# Side-chain swaps in a minibinder against a sigma factor-like helix-turn-helix protein

A tyrosine near the end of a target helix lies at the heart of this site, touched by two different helices of the starting binder. The target is a sigma factor-like helix-turn-helix DNA-binding protein from Bacillales, and the binder is a 77-residue miniprotein with four helices.

Target sequence: MLNDENIIESLLVDNFTPEVSVLINHELETILNQYSTTDRAIILAKEYYGYQYTEISELLNMPVSTLKSRVFRMRKSIIQRRQSNES

Starting binder: SARALFIRELSRPPPEEDPFVWRALEVGDALSDLDDEERTRRADEIMKEIHAAHGAPELYEERKRRKENLERRLRAA

Predicted complex (target, then binder):
Amino acid sequence: MLNDENIIESLLVDNFTPEVSVLINHELETILNQYSTTDRAIILAKEYYGYQYTEISELLNMPVSTLKSRVFRMRKSIIQRRQSNES
Amino acid sequence: SARALFIRELSRPPPEEDPFVWRALEVGDALSDLDDEERTRRADEIMKEIHAAHGAPELYEERKRRKENLERRLRAA
Repeated sequence: MLNDENIIESLLVDNFTPEVSVLINHELETILNQYSTTDRAIILAKEYYGYQYTEISELLNMPVSTLKSRVFRMRKSIIQRRQSNES
Repeated sequence: SARALFIRELSRPPPEEDPFVWRALEVGDALSDLDDEERTRRADEIMKEIHAAHGAPELYEERKRRKENLERRLRAA
């Protein structure tokens, strides 16, 4: 609870202007284009659309363990790229 | 097929009007130690708050509507 509130507060104060938001979304699209359409669907289904791994597993006929490892690696890579660009 | 429809629709570029896809990734990373059901629920709550705090609650609702529409189409396929 308290850690979740700190995370929320940090993300809420990180304000993006409309102009910066366009640049950030363009950067995200550039990064996602390096992944297959299947991997793009997986990361967006899980992290943006909020599907559970069991739901994705049934739809794609992929083991949950495979989905977890792919999502973990993609998320870390994508976030790391953004943090590097902020420096 | 249902798989092909799922992949096609969910691999589309993030909506240009929704700048918070990066936030969703960061929230997911912050909650990675939770079991999947709890992580999913908490992430959704946080994203709703983020959208509201930035004056864009309609974008949160559009995402939900797109998901519900896709699920209807998957059942028909």

All structures and binding outcomes here come from computational prediction, not from measurement. Each variant carries two swaps in the binder and is compared with the parent sequence, the best design up to that point.

## 1. Positions 16 and 42

Swapping Glu16 to Gln and Arg42 to Leu leaves predicted affinity about the same. Position 16 hydrogen-bonds to target Asn25 through its backbone, which glutamine preserves. Leu42 gives up a salt bridge to target Asp4, so that ion pair appears dispensable.

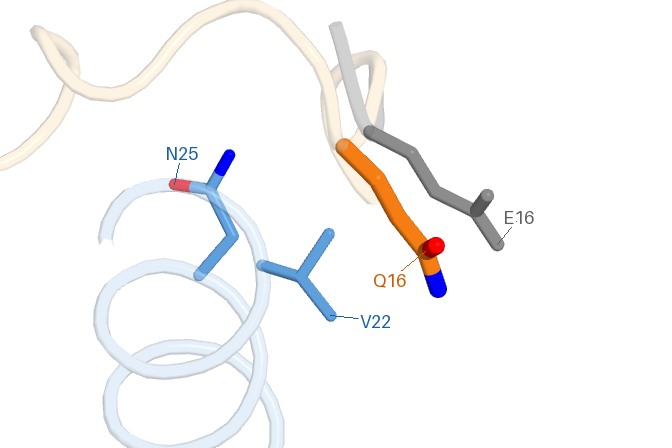
Glu16 to Gln beside target Val22 and Asn25, with the old side chain gray, the new one orange and target residues blue. Each close-up shows one of several predicted models, with close polar atoms joined by dashes; the description keeps to bonds found in a majority of the models.

## 2. Positions 11 and 31

Ser11 to His with Leu31 to Lys is predicted to weaken binding greatly, and no reliable complex emerges. In the parent, Ser11 nestles against target Thr37 and Ala41, with a backbone hydrogen bond to Arg40, while Leu31 touches target Asp4. Histidine may be too bulky, though the lysine could also be responsible.

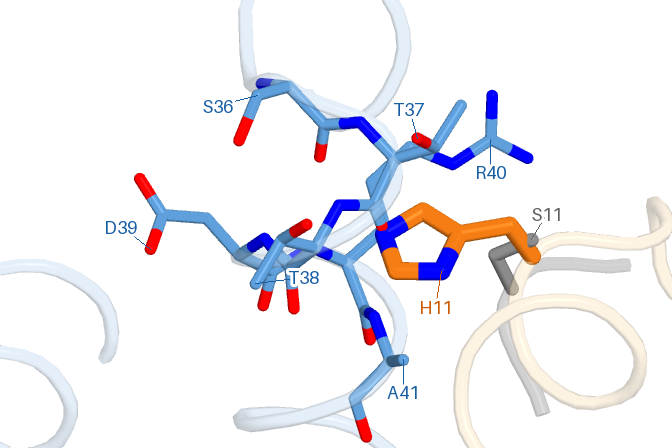
Ser11 to His, overlaid on the parent pose, near target Thr37, Arg40 and Ala41.

## 3. Positions 49 and 54

The variant with Glu49 to Met and His54 to Met scores level with the parent. Met49 reaches target Ile8, and Met54 adds target Phe16 to the existing Leu12 contact. The extra hydrophobic contact brings no net gain, perhaps because helix 3 loses contacts elsewhere.

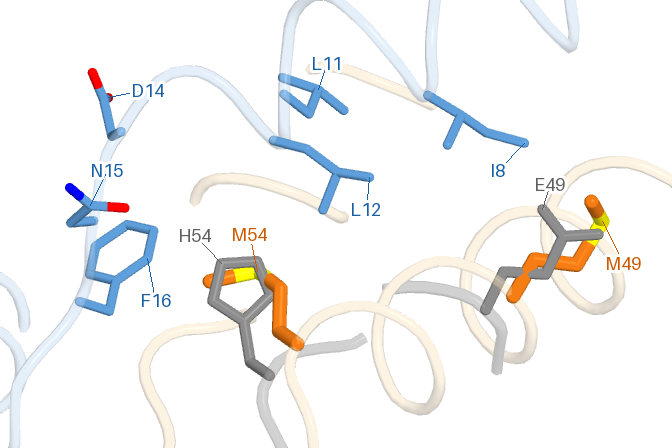
His54 to Met and Glu49 to Met near target Ile8, Leu12 and Phe16.

## 4. Positions 11 and 50

With Ser11 to Gly and Ile50 to Tyr, predicted affinity falls sharply. No binding mode is placed with confidence. Glycine removes the side chain facing target Thr37 and Ala41 and may loosen helix 1, while tyrosine puts a large ring where isoleucine meets target Leu12.

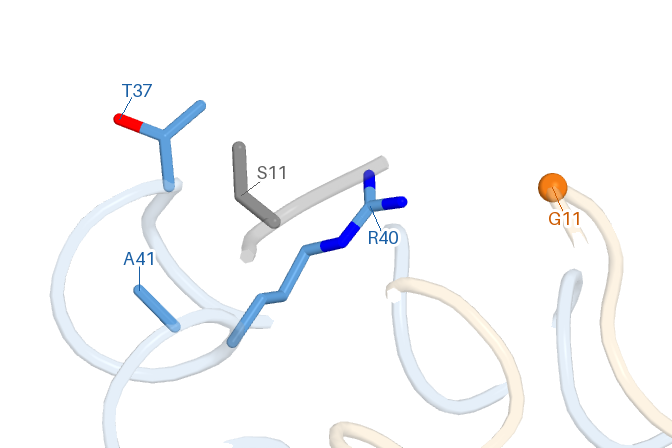
Ser11 to Gly, overlaid on the parent pose, beside target Thr37, Arg40 and Ala41.

## 5. Positions 25 and 39

Leu25 to Ile and Arg39 to Ile together make little difference to the prediction. Ile25 stays against target Glu47, Ile78 and Ile79, exchanging Ile43 for Arg75. Ile39 loses the salt bridge to target Glu47 but also removes a positive charge near target Lys46 and Arg75, effects that may cancel.

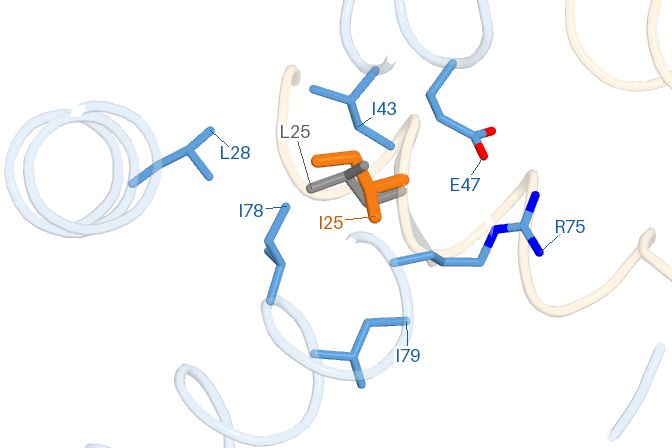
Leu25 to Ile among target Ile43, Glu47, Arg75, Ile78 and Ile79.

## 6. Positions 39 and 71

After Arg39 to Asp and Glu71 to Thr, predicted affinity holds steady. The reversed charge at 39 pairs with target Lys46 instead of Glu47, so this mixed patch seems to accept either sign. Thr71 keeps a hydrogen bond to target Tyr51, though it no longer rests against that residue.

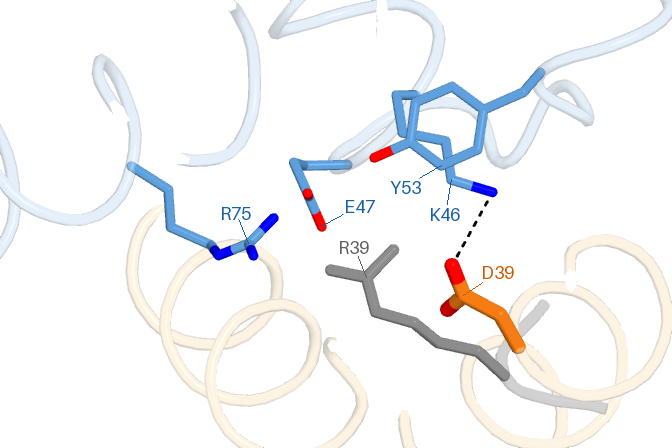
Arg39 to Asp near target Lys46, Glu47 and Arg75.

## 7. Positions 7 and 40

Ile7 to Asn with Thr40 to Gln comes out about even in the prediction. Asn7 only grazes target Thr37 and Leu60, suggesting that the isoleucine's closer fit is not essential. Gln40 retains the hydrogen bond to target Lys46 and the contact with Gly50, but leaves Gln52.

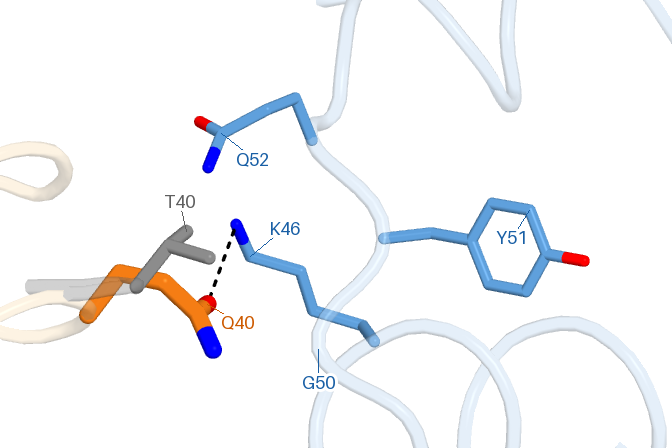
Thr40 to Gln beside target Lys46, Gly50 and Gln52.

## 8. Positions 10 and 66

Leu10 to Asp and Arg66 to Met yield a variant that scores far below the parent, with no dependable pose. Leu10 normally fills a hydrophobic patch formed by target Ala41, Ala45, Tyr49 and Tyr51, where burying a carboxylate is probably costly. Methionine also cannot reproduce the hydrogen bond from Arg66 to target Tyr49.

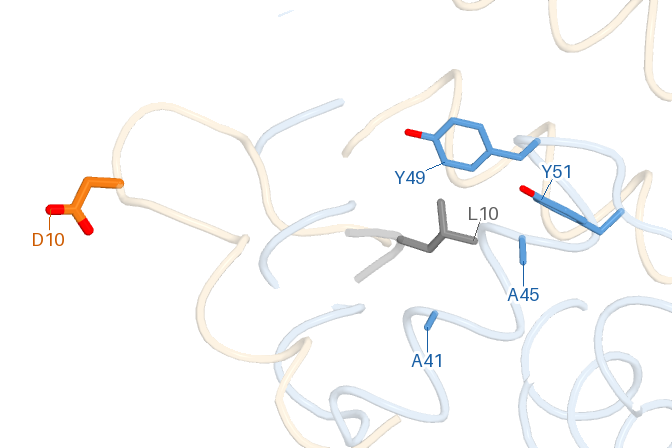
Leu10 to Asp, overlaid on the parent pose, among target Ala41, Ala45, Tyr49 and Tyr51.

## 9. Positions 29 and 53

When Asp29 to Val accompanies Ala53 to Pro, predicted affinity decreases. Val29 still touches target Arg75 and Ile79 but forfeits the salt bridges to Arg75 and Lys76. Ala53 only brushes target Leu12, so any harm from proline more likely comes from distorting helix 3.

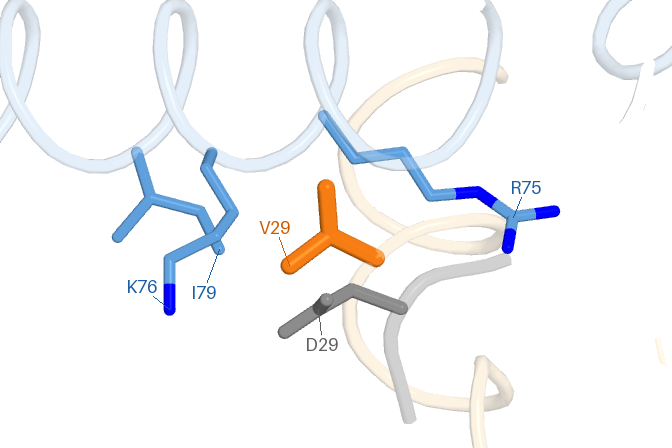
Asp29 to Val facing target Arg75, Lys76 and Ile79.

## 10. Positions 53 and 74

Ala53 to Val plus Leu74 to Tyr is predicted to leave binding essentially unchanged. Val53 remains marginal to target Leu12, and Tyr74 makes only glancing contact with target Leu59, which leucine touches firmly. Both positions appear peripheral. Binder Phe6 also loses contacts, with no evident cost.

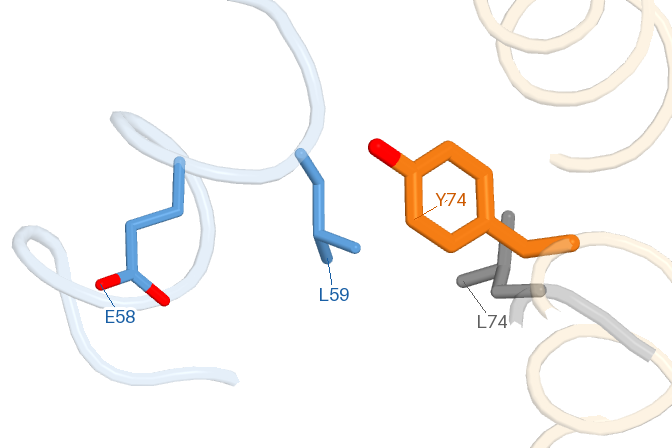
Leu74 to Tyr near target Glu58 and Leu59.

## 11. Positions 29 and 39

Asp29 to Leu with Arg39 to Pro comes out far behind in the prediction. The complex is too uncertain to interpret, but leucine cannot form the salt bridges to target Arg75 and Lys76. Since position 39 tolerates isoleucine and aspartate, any penalty there probably reflects proline's effect on the helix backbone.

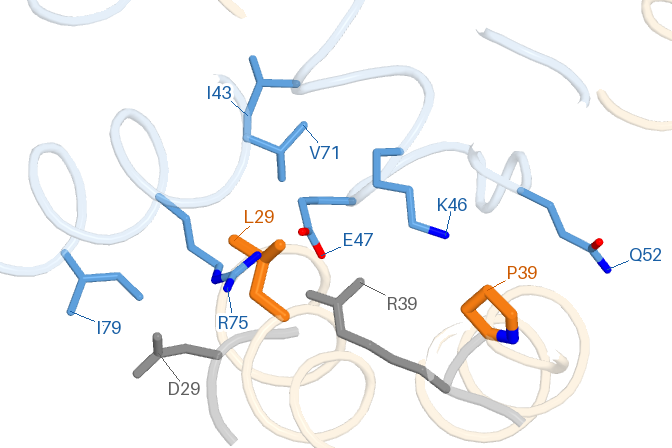
Asp29 to Leu and Arg39 to Pro, overlaid on the parent pose, near target Lys46, Glu47, Arg75 and Ile79.

## 12. Positions 22 and 54

Trp22 to Tyr with His54 to Asn is predicted to strengthen binding. The smaller ring stays against target Ile24, Leu28, Ile78 and Arg82, giving up Glu27, Ile31 and a hydrogen bond to the Ile24 backbone. Where histidine leans on target Leu12, Asn54 hydrogen-bonds to the backbone of Leu12 and Asp14. An amide suits such exposed backbone, although either swap could supply the gain. This variant becomes the parent sequence.

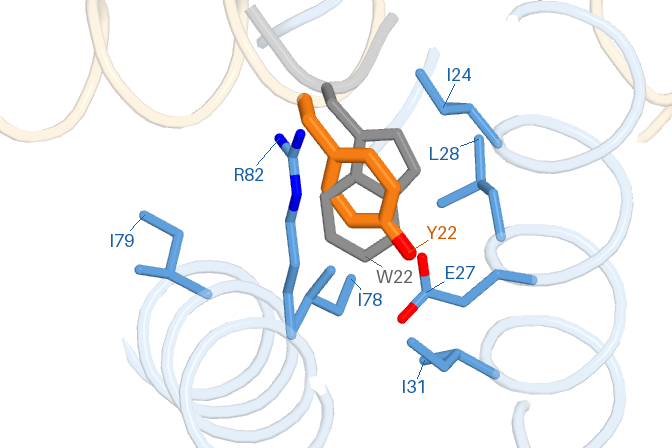
Trp22 to Tyr among target Ile24, Leu28, Ile78 and Arg82.

## 13. Positions 15 and 34

Predicted affinity hardly moves with Pro15 to Ala and Leu34 to Thr. Position 15 bonds to target Asn25 through its backbone, which alanine does equally. Loop residue 34 loses only a faint contact with target Met1.

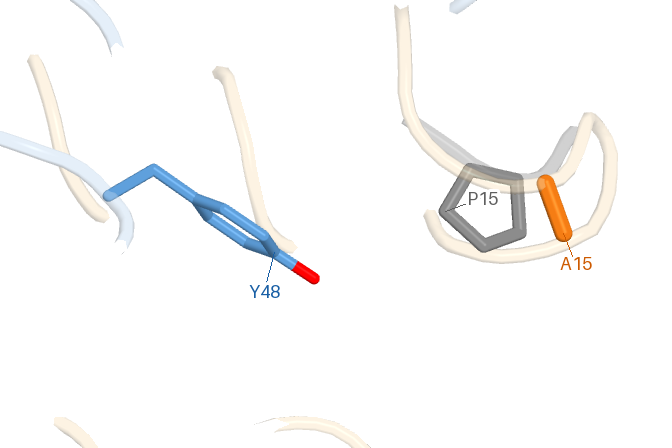
Pro15 to Ala shown with target Tyr48.

## 14. Positions 11 and 46

Combining Ser11 to Val with Ile46 to Ser lowers predicted affinity. Val11 preserves serine's contacts with target Thr37, Arg40 and Ala41, whereas Ser46 scarcely reaches target Ile8. Lost hydrophobic packing is a plausible cause, but neighboring binder residues Leu10 and Pro13 also shed contacts, so valine may contribute.

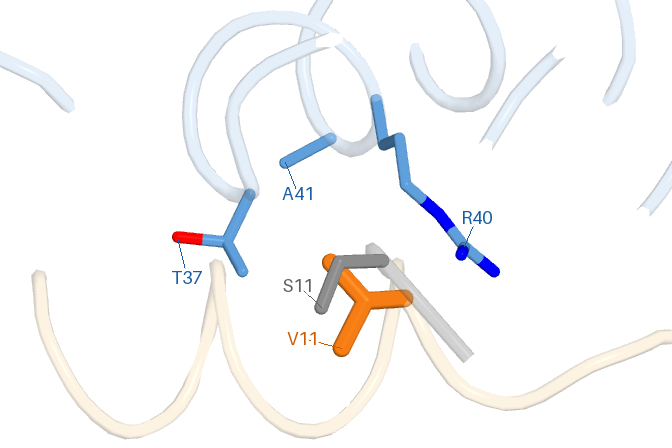
Ser11 to Val beside target Thr37, Arg40 and Ala41.

## 15. Positions 11 and 50

The pair Ser11 to Ala and Ile50 to Tyr scores below the parent. Ala11 keeps the backbone bond to target Arg40 but leaves Thr37. Tyr50 gains a hydrogen bond to target Asp14 while losing contact with Leu12. The drop is milder than with glycine in variant 4, hinting that position 11 benefits from a side chain, though the parents differ.

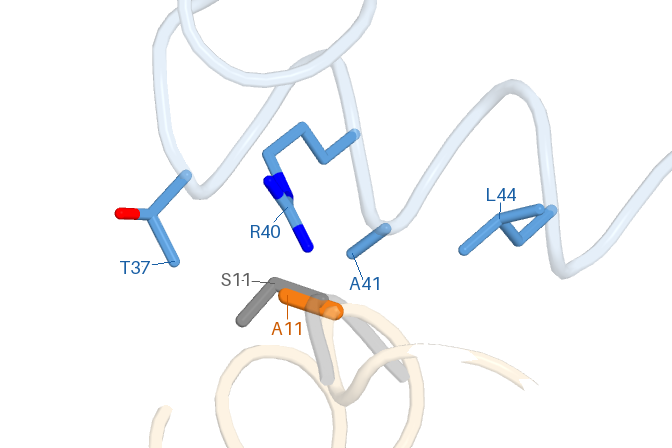
Ser11 to Ala near target Thr37, Arg40, Ala41 and Leu44.

## 16. Positions 18 and 40

With Asp18 to Leu and Thr40 to Val, predicted affinity rises substantially. Asp18 hydrogen-bonds to target Tyr48 and, through its backbone, Asn25; Leu18 instead lies against target Asn25, Leu28 and Glu29. A hydrophobic side chain plausibly suits Leu28 and avoids placing an acid near Glu29. Val40 trades a hydrogen bond to target Lys46 and contact with Gln52 for contact with Gly50. Neither swap is tested alone, and both pass into the parent sequence.

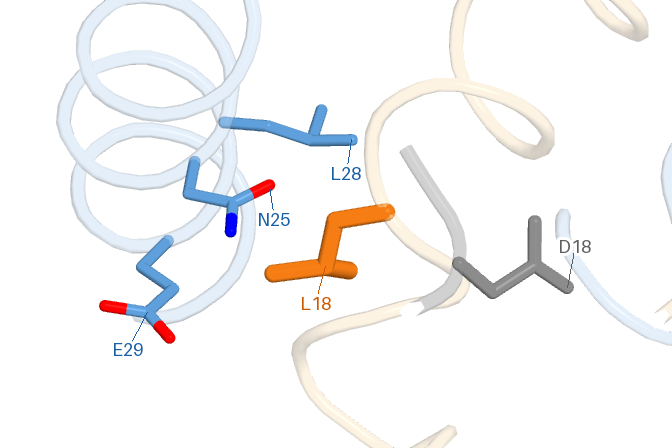
Asp18 to Leu beside target Asn25, Leu28 and Glu29, with the old binder overlaid on the new pose.

## 17. Positions 6 and 17

Phe6 to Ile together with Glu17 to Lys is predicted to weaken binding markedly. The phenyl ring spans target Ala45, Tyr51, Leu59 and Leu60, but isoleucine reaches only Leu59. Lys17 still touches target Tyr48 without glutamate's hydrogen bond. Because Phe6 loses similar contacts harmlessly in variant 10, its reduced reach may not be the whole explanation.

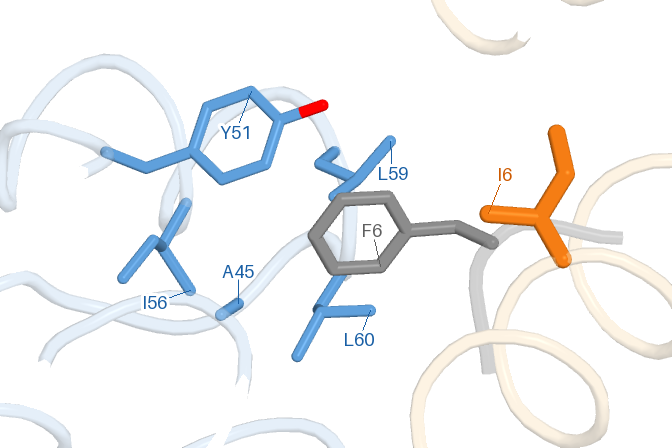
Phe6 to Ile among target Ala45, Tyr51, Leu59 and Leu60.

## 18. Positions 19 and 51

Pro19 to Ser with His51 to Phe comes out ahead in the prediction. Ser19 keeps proline's contacts with target Phe16, Ser21 and Ile24 and adds a backbone hydrogen bond to Asn25, possibly using the amide hydrogen that proline lacks. His51 has no consistent target partner, whereas Phe51 sets its ring against target Tyr48. Either may help, and both are kept.

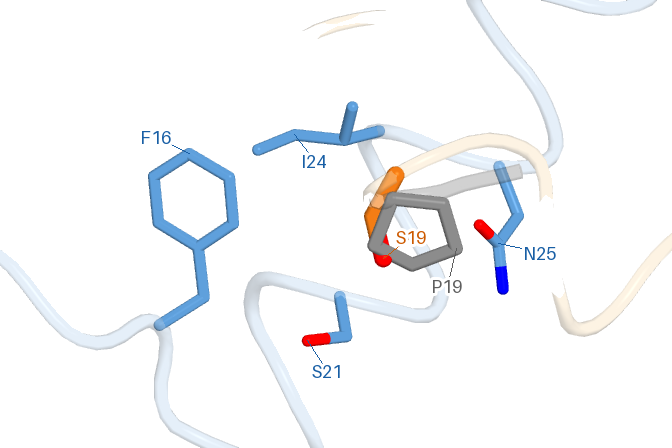
Pro19 to Ser beside target Phe16, Ser21, Ile24 and Asn25.

## The final design and what the target favors

Variant 18 is the best design overall, with a confidently modelled interface and predicted affinity far above the start. It carries Asp18 to Leu, Pro19 to Ser, Trp22 to Tyr, Thr40 to Val, His51 to Phe and His54 to Asn.

Final binder: SARALFIRELSRPPPEELSFVYRALEVGDALSDLDDEERVRRADEIMKEIFAANGAPELYEERKRRKENLERRLRAA

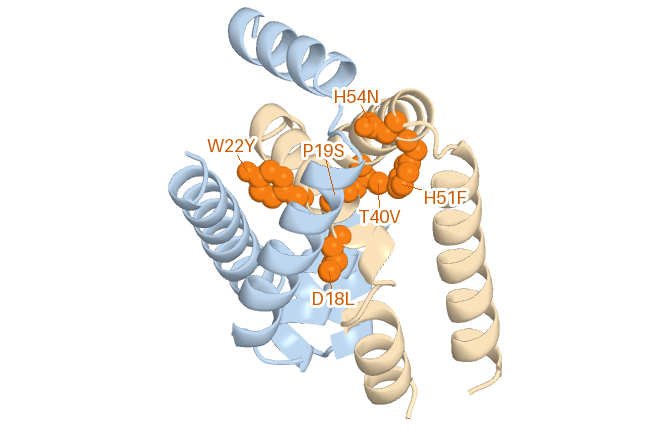
The final complex, with the target pale blue, the binder pale orange and side chains that differ from the start as orange spheres.

Because swaps come in pairs, preferences at single positions remain inferences. On binder helix 1, the predictions favor aromatic Phe6 and aliphatic Leu10 over the patch around target Ala45 and Tyr51, and a small serine at 11. On helix 2, they favor Leu18 and Tyr22 against target Leu28, Ser19 beside target Asn25, an aliphatic residue at 25, and an acid at 29 facing target Arg75 and Lys76.

Target Tyr48 is well served by a hydrogen bond from binder Glu17 and the ring of Phe51. Helix 3 does best in the predictions with Val40, isoleucines at 46 and 50 against target Ile8 and Leu12, and Asn54 bonding to the adjoining target loop.

The predictions disfavor charge at binder position 10, histidine or glycine at 11, tyrosine at 50, loss of the acid at 29, and prolines within helix 3. Positions 15, 16, 34, 42 and 74 appear tolerant, while the substitutions tried there offer no predicted gain.